Target, a putative endonuclease from Hymenobacteraceae: MASHNYFVYITTNPKRTTLYTGVTNDLPRRLKEHFLNSGNPASFAGKYFCYNLIYYERHTHVEHAIVREKEIKKWNRSKKEELINSFNPFWKFLNLEVEDE

Starting binder, a 120-residue nanobody (VHH): QVQLQESGGGLVQAGGSLRLSCAASGSTSSISNMGWYRQAPGKQRELVAAISPDGVAIYANSVKGRFTISRDNAANTVYLQMNSLKPEDTAVYYCNVEVRRNVLYSSDYWGQGTQVTVSS

Predicted structure:
């Protein structure tokens, strides 16, 4: 029944020291954008090389995704790690799992 | 499954206040976001406000500063305090809850709606 895909997601740099939280309606395309913009200081994800996906969740309404993104952005690091660990305890980079191939 | 019971609507004069409530029952342990939408005659349903489990809220621009969303997680109830009501706020107000099963799948549940009518 739900035909809309809005994703709240968390990416990190290769050393897993910096986290970026985002929302998108096209996760594969957005991840490609993060990778292509690596090193570009115009955005947080570019400046800190946050192109490796470590967490994502799907929402059917954009407003639910936005509220959730805002909530996660208010969390301290430890609470973000609890969320990531509950889904991805080994912090594997998930980019290939969500590709549109 | 989640059942929603809305209350608090009615007729009020412009400038007045109403408080809407929506209690969720059933399989409530997986409720995440809750919110209020409204639909006026001849218009599309629109967001009024939404709130996360931790109390983070968003509002439509047309209601900011006048409406406050809140929730009681122990009672699985979401509220909408509506102050300084205007005739333009007249609509059927719908409660919505998001129920999350896992990272890929969520479902939405909707109340039957409660009429709010603001007379000038």
């Amino acid at each position: 029944m739900a035909s809309h895909n809005y994703f709240v997601y968390i990416t990190t740099n290769p050393k897993r020291t910096t986290l970026y939280t985002g929302v998108t309606n096209d996760l594969p395309r957005r991840l490609k954008e993060h990778f292509l913009n690596s090193g570009n200081p115009a955005s947080f994800a570019g400046k800190y090389f946050c192109y490796n996906l470590i967490y994502y969740e799907r929402h059917t309404h954009v407003e639910h995704a936005i509220v959730r993104e805002k909530e996660i952005k208010k969390w301290n690091r430890s609470k973000k790690e609890e969320l990531i660990n509950s889904f991805n305890p080994f912090w594997k980079f998930l980019n290939l799992e969500v590709e549109d191939e | 499954q989640v059942q929603l019971q809305e209350s608090g609507g009615g007729l009020v004069q412009a400038g007045g206040s109403l408080r809407l409530s929506c209690a969720a029952s059933g399989s409530t342990s997986s409720i995440s976001n809750m919110g209020w939408y409204r639909q006026a005659p001849g218009k599309q349903r629109e967001l009024v406000a939404a709130i996360s489990p931790d109390g983070v809220a968003i509002y439509a621009n047309s209601v900011k500063g006048r409406f406050t969303i809140s929730r009681d997680n122990a009672a699985n109830t979401v509220y909408l305090q509506m102050n300084s009501l205007k005739p333009e706020d007249t609509a059927v107000y719908y409660c919505n809850v998001e129920v999350r099963r896992n990272v890929l799948y969520s479902s939405d549940y909707w109340g039957q709606g409660t009429q709010v009518t603001v007379s000038s």

The site comprises a target strand (Tyr55 to His59), a short loop (Thr60, His61) and a helical face running from Glu63 to Lys74, with Trp75 and Phe87 nearby. The binder's CDR3 lies along the strand and loop, while CDR1, CDR2 and framework residues Tyr37 and Leu47 meet the helix. Numbering is sequential along each chain and follows no antibody scheme. All structures and effects on binding are computed, not measured, and may be mistaken. Each variant is compared with its parent, the best design so far, and its mutations are carried forward only where stated.

P53L/R100K/V103L is disfavored by the calculation. Binder Lys100 keeps the arginine's hydrogen bond to the target Arg58 backbone, but rests against target His59 without bonding to it. The leucines reproduce the contacts of the residues they replace, so the lost bond is a possible cause, although it is not tested alone.

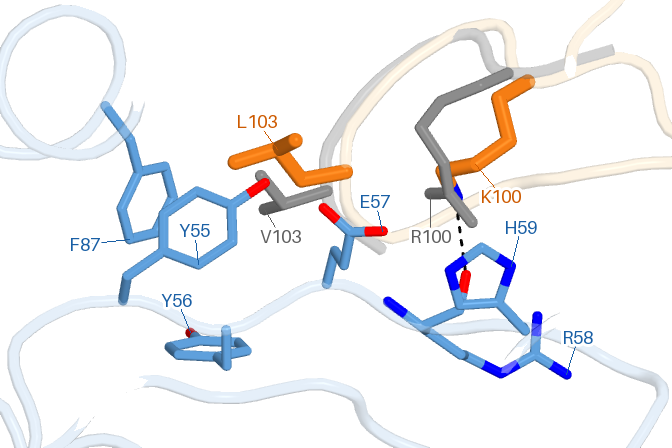
V103L and R100K beside target Tyr55, Arg58, His59 and Phe87, with old side chains gray, new ones orange and target residues blue. These views use one predicted model apiece and draw its polar contacts as dashes; the description keeps to bonds found in a majority of the models.

The calculation also disfavors N33Y/N96H/V103F. The new aromatic residues at binder positions 33 and 103 keep the existing contacts, but His96 loses the asparagine's hydrogen bond to target His64. Binder Tyr37 switches its bond from target Glu63 to His61, and CDR2 loosens around target Glu71, suggesting that the added bulk shifts the fit along the helix.

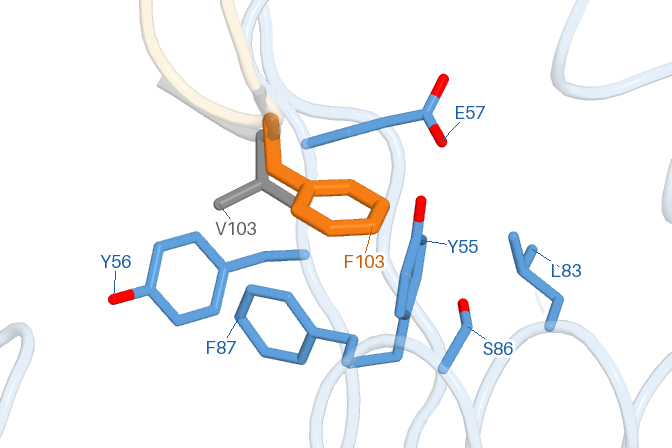
V103F among target Tyr55, Glu57, Leu83 and Phe87.

S52A/P53Y/V56H is strongly disfavored. In the parent, Ser52 hydrogen-bonds to target Glu71, and Val56 lies against target Lys70, Glu71 and Lys74. The new rings may crowd CDR2 against the helix, but the variant has no reliable binding mode in which to check this.

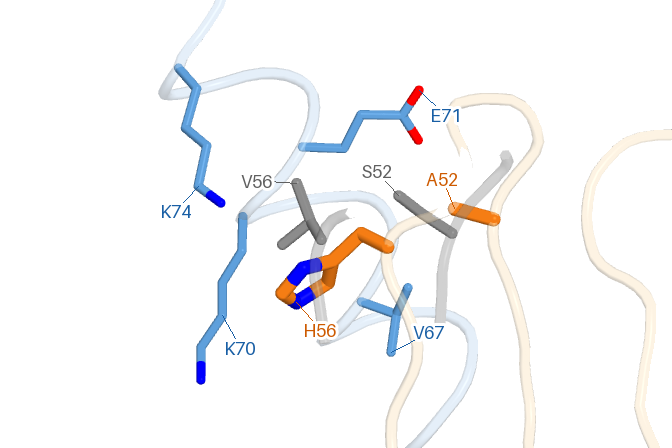
V56H and S52A near target Val67, Lys70, Glu71 and Lys74.

N96H/E98S/V103N is disfavored relative to the parent. Binder His96 does bond to target His64 here, but the short Ser98 gives up the glutamate's bond to target His59 and its packing against His64. Binder Asn103 trades contact with target Tyr55 for a bond to the Tyr56 backbone, which apparently does not compensate.

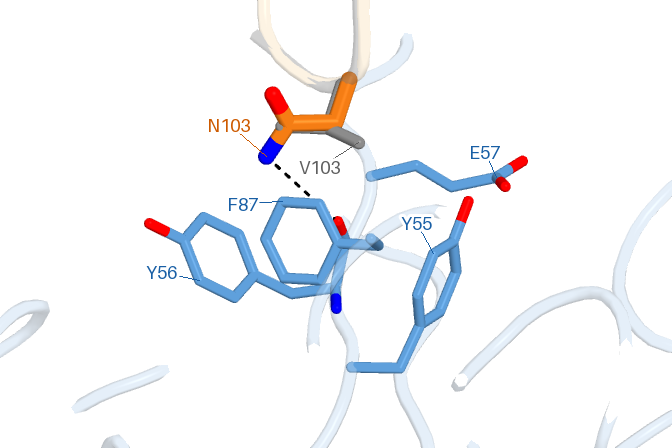
V103N beside target Tyr55, Tyr56, Glu57 and Phe87.

With A50R/S52R/I58L, the calculation is essentially indifferent, and the parent stays. The binder nevertheless docks differently: Arg50 and Arg52 bond to the backbones of target Arg58 and Ser86, respectively, and binder Leu58 meets target Arg68. The result therefore says little about how these side chains suit the original helical contact.

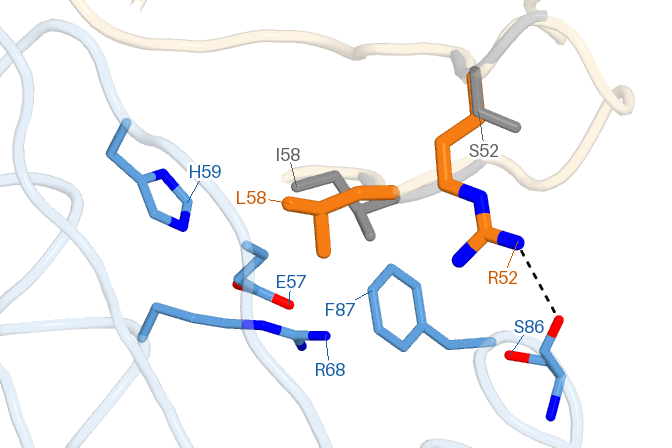
I58L and S52R near target Arg68, Ser86 and Phe87, with the parent superposed on the new pose.

The calculation strongly disfavors V56K/E98S/V103H and cannot place it with confidence. In the parent's arrangement, binder Lys56 would bring a positive charge beside target Lys70 and Lys74, and Ser98 would probably fall short of target His59. Either could contribute, as could a more polar residue at binder position 103.

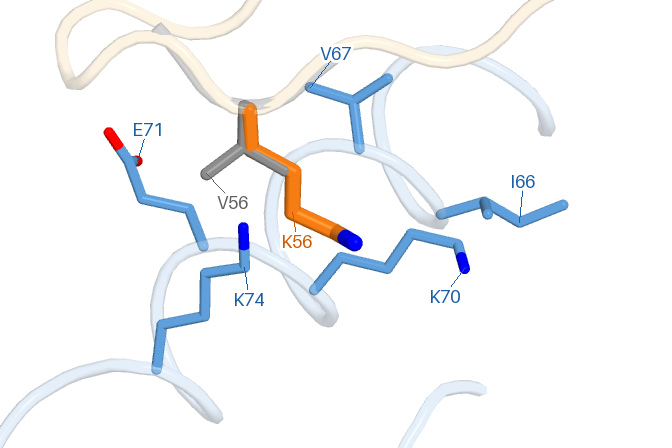
V56K, superposed on the parent's pose, near target Lys70, Glu71 and Lys74.

I58K/R100Q/V103P is likewise strongly disfavored, with no dependable complex. The parent's Ile58 covers target Ile66 and Val67, between Glu63 and Lys70. Lysine may suit that nonpolar patch poorly, but this variant cannot separate its effect from those of the CDR3 mutations.

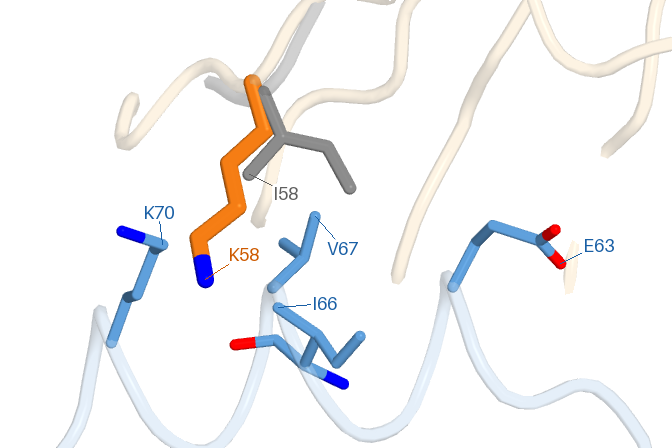
I58K, superposed on the parent's pose, against target Glu63, Ile66, Val67 and Lys70.

For D54Y/R100Y/V103G, the result is strongly unfavorable and the binding mode uncertain. Tyrosine cannot reproduce the salt bridge from binder Asp54 to target Lys79, and glycine has no side chain to lay against target Tyr55 and Phe87. The arginine that bonds to the target strand is removed as well.

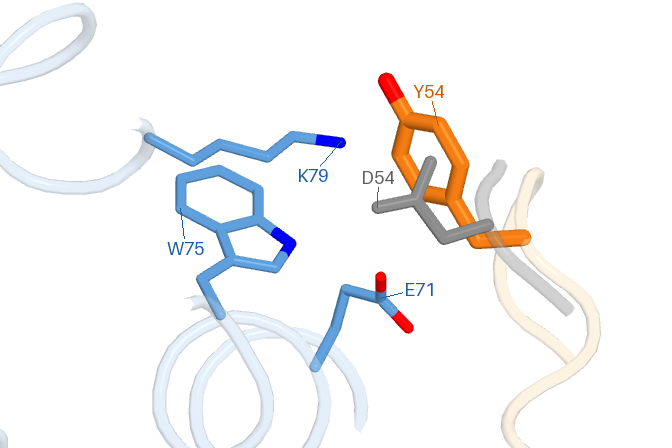
D54Y beside target Glu71, Trp75 and Lys79.

P53E/V56F/I58L is heavily disfavored by the calculation. It places a binder carboxylate near target Glu71 and replaces the β-branched residues that fit against the helix. Repulsion and altered shape are plausible causes, though no trustworthy structure supports either.

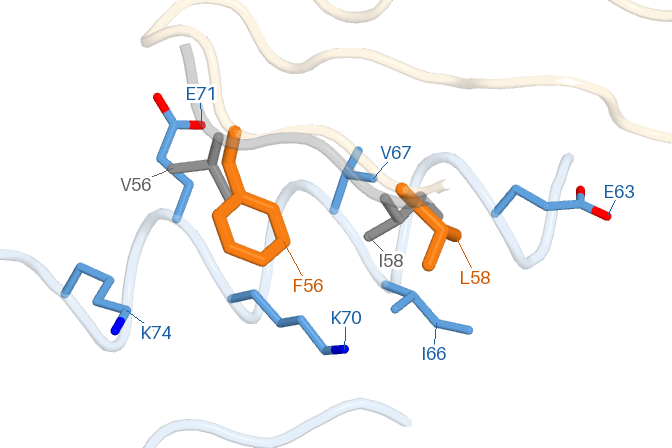
I58L and V56F along the target helix from Glu63 to Lys74.

S52A/P53R/V56T is favored by the calculation and becomes the parent. Binder Thr56, similar in shape to valine, still lies against target Lys70 and Glu71 and adds a hydrogen bond to Lys74. Binder Ala52 keeps its packing against target Glu71 without the serine's bond, while Arg53, like the proline, only grazes that residue. The threonine hydroxyl and a positive charge near the glutamate may together outweigh the losses, which include the links from binder Asp54 to target Trp75 and Lys79.

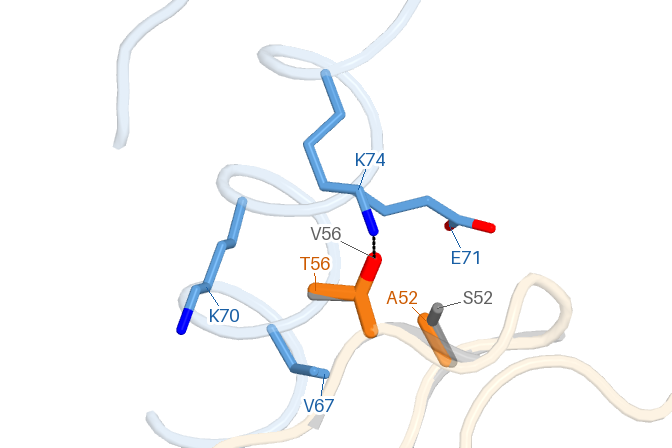
V56T and S52A near target Val67, Lys70, Glu71 and Lys74.

Against this new parent, I51L/D54R/L104Y is strongly disfavored. Binder Arg54 removes the like-charge pairing with target Glu71 but creates another with target Lys79. Binder Tyr104 leaves the leucine's partner, target Tyr56, for Phe7 and Arg58, while binder position 51 stays peripheral. The repulsion or the displaced packing may outweigh several new CDR2 contacts.

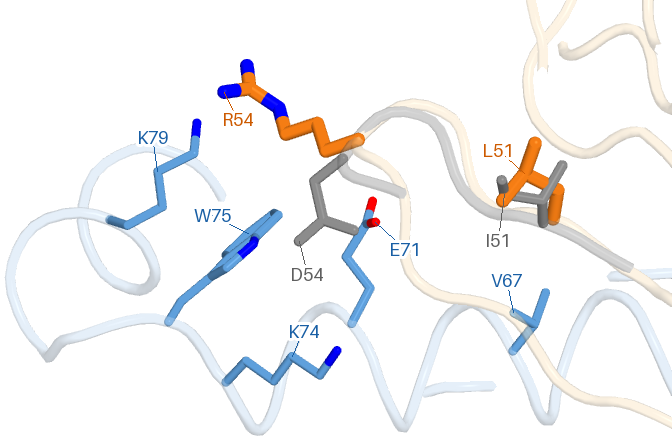
D54R and I51L with target Val67, Glu71, Trp75 and Lys79.

The calculation disfavors I51V/A57S/V103I. Binder Ser57 retains the backbone hydrogen bond to target Lys70, Val51 remains marginal, and Ile103 touches the same target residues as the valine. The contacts do not explain the result.

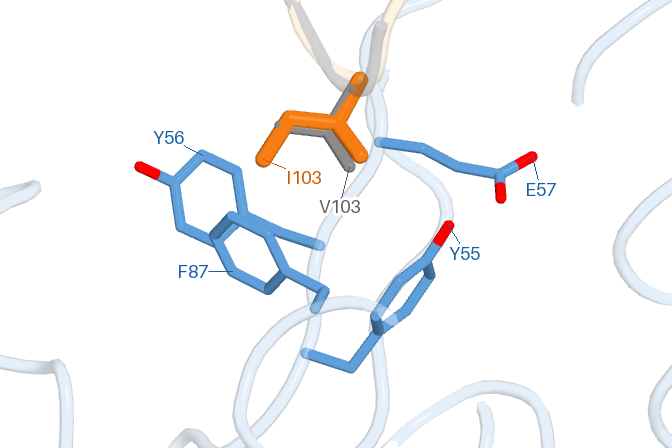
V103I beside target Tyr55, Tyr56, Glu57 and Phe87.

R53N/R100T/L104A is strongly disfavored and cannot be reliably positioned. Binder Thr100 is probably too short for the arginine's bonds to target Arg58 and His59, and Ala104 offers much less surface to target Tyr56 than leucine does.

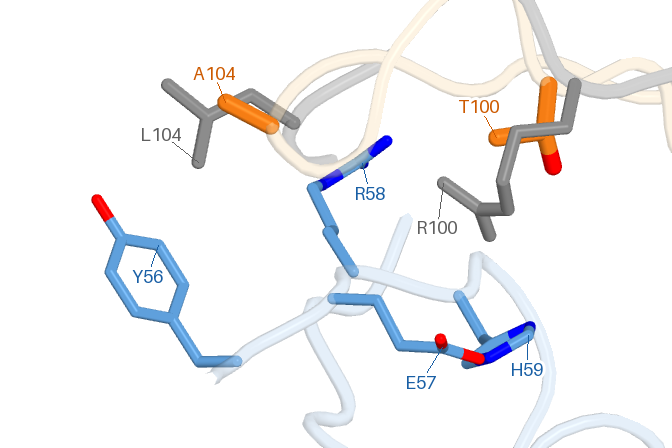
L104A and R100T along target Tyr56 to His59.

N33Q/A52P/I58F comes out disfavored. Binder Gln33 and Pro52 preserve their predecessors' contacts, but Phe58 sits against target Val67 and Lys70, leaving Glu63 and Ile66. Target Glu63 also loses its bond to binder Tyr37 and its contact with binder Leu47, suggesting that the framework seats less well.

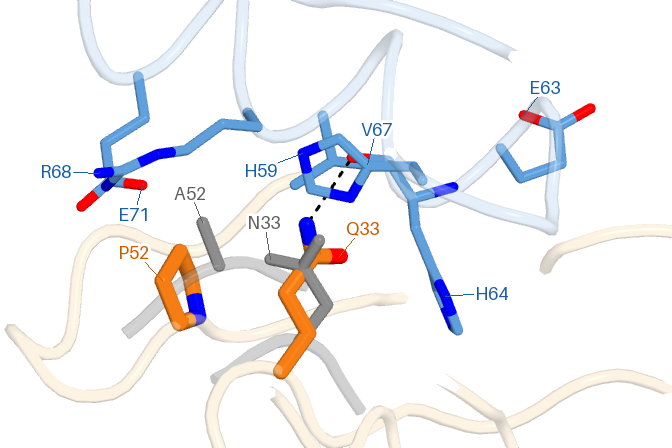
N33Q and A52P near target His64, Val67 and Glu71.

The calculation heavily disfavors R53K/T56I/D108S and settles on no clear binding mode. Isoleucine cannot make the side-chain bond from binder Thr56 to target Lys74, and Ser108 lacks the carboxylate that faces target His61. Polar contacts at separate parts of the site may thus weaken together.

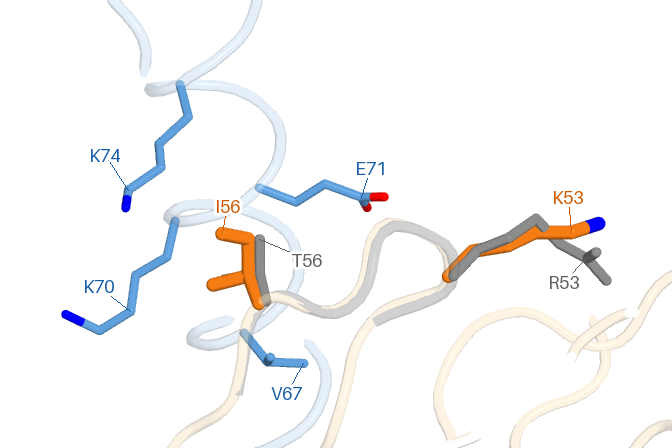
T56I and R53K near target Lys70, Glu71 and Lys74.

N33D/T56P/R100K is strongly disfavored too, and its placement is unreliable. Binder Asp33 would put a charge against target His64 and Val67, and Pro56 removes the hydroxyl facing target Lys74. Lysine at binder position 100 lacks the bond to target His59 in the first variant and may do so here.

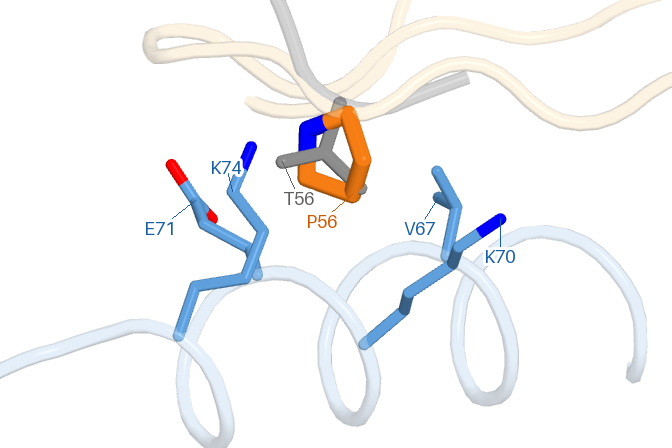
T56P, superposed on the parent's pose, near target Lys70, Glu71 and Lys74.

D54S/E98G/D108L is disfavored by a wide margin, leaving no credible complex. It removes acidic binder side chains throughout, including those of Glu98 and Asp108, which face target His59, His61 and His64. Their loss plausibly outweighs any relief of repulsion between binder Asp54 and target Glu71.

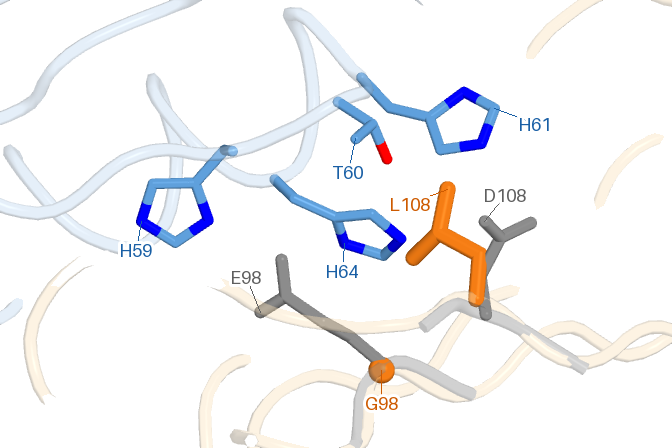
D108L and E98G, superposed on the parent's pose, near target His59, Thr60, His61 and His64.

The calculation favors G35A/R100Q/V103P, which becomes the parent. Binder Gln100 keeps the bond to the target Arg58 backbone but not that to His59. Binder Pro103 retains packing against target Tyr55, Glu57 and Phe87 and the backbone pairing with Arg58, although it leaves Tyr56, and binder Leu104 loses its own bond to target Arg58. Binder Ala35 just reaches target His64, and new contacts join binder Tyr37, Ala50 and Glu98 to target Glu63, Val67 and Thr60, respectively. A stiffer CDR3 and closer seating could explain the gain. The same CDR3 mutations appear in I58K/R100Q/V103P, which casts suspicion on Lys58 there, although the backgrounds differ.

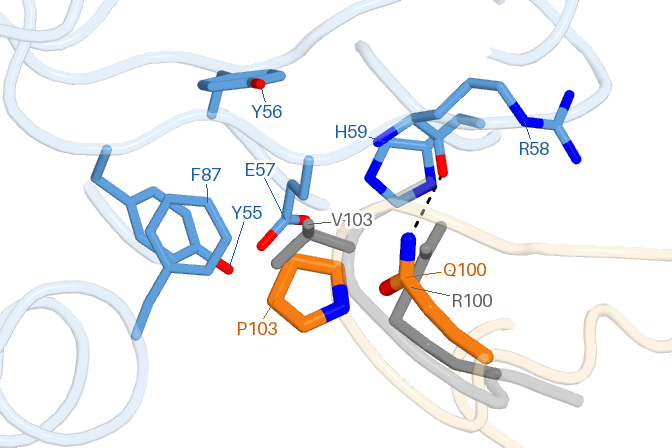
V103P and R100Q beside target Tyr55, Arg58, His59 and Phe87.

A52L/T56N/S106Y is strongly disfavored, with no well-defined complex. The parent's Ser106 hydrogen-bonds to target Arg58 through both backbone and side chain, an arrangement that tyrosine is unlikely to match. Binder Leu52 may also crowd target Glu71, and Asn56 lacks threonine's branched shape.

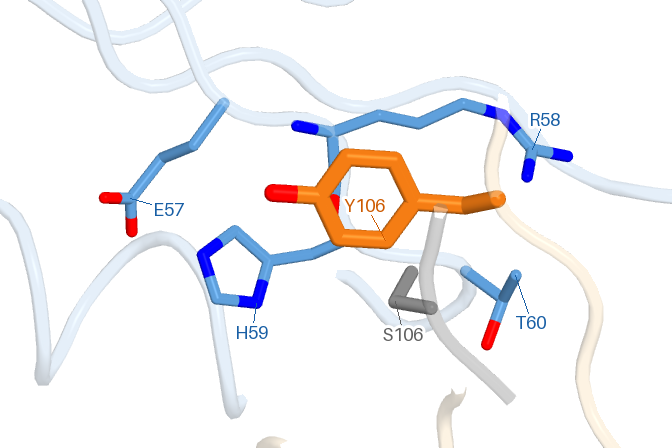
S106Y beside target Glu57, Arg58, His59 and Thr60.

The best design overall carries G35A/S52A/P53R/V56T/R100Q/V103P. The calculation strongly favors it over the starting binder and models its interface with confidence.

Final sequence: QVQLQESGGGLVQAGGSLRLSCAASGSTSSISNMAWYRQAPGKQRELVAAIARDGTAIYANSVKGRFTISRDNAANTVYLQMNSLKPEDTAVYYCNVEVQRNPLYSSDYWGQGTQVTVSS

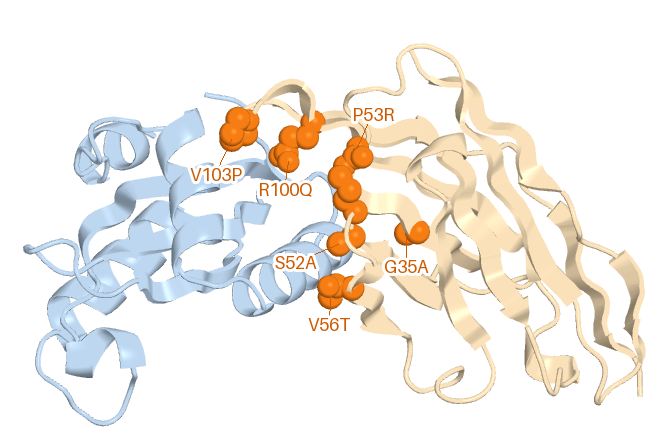
The final complex, with the target pale blue, the binder pale orange and side chains that differ from the start as orange spheres.

The predictions favor a binder that holds the target's helix and strand together; because mutations come in groups, preferences at single positions remain inferences. On the helix, they favor compact side chains: binder Ala52 against target Glu71, Thr56 bonding to target Lys74, and Ile58 covering target Ile66 and Val67. Binder Asn33 and Asn96 engage target His64, while Tyr37 and Leu47 meet target Glu63.

Along the strand and loop, the predictions favor acidic binder residues at 98 and 108 facing the target histidines, and nonpolar Pro103 and Leu104 against target Tyr55, Tyr56 and Phe87. The target Arg58 backbone is served by the binder's main chain at 103, glutamine or arginine at 100, and a small serine at 106. The changes to avoid are those found in disfavored combinations: aromatic bulk in CDR2, positive charge at binder positions 54, 56 or 58 near the target lysines, and truncation of the CDR3 side chains that reach the strand and loop.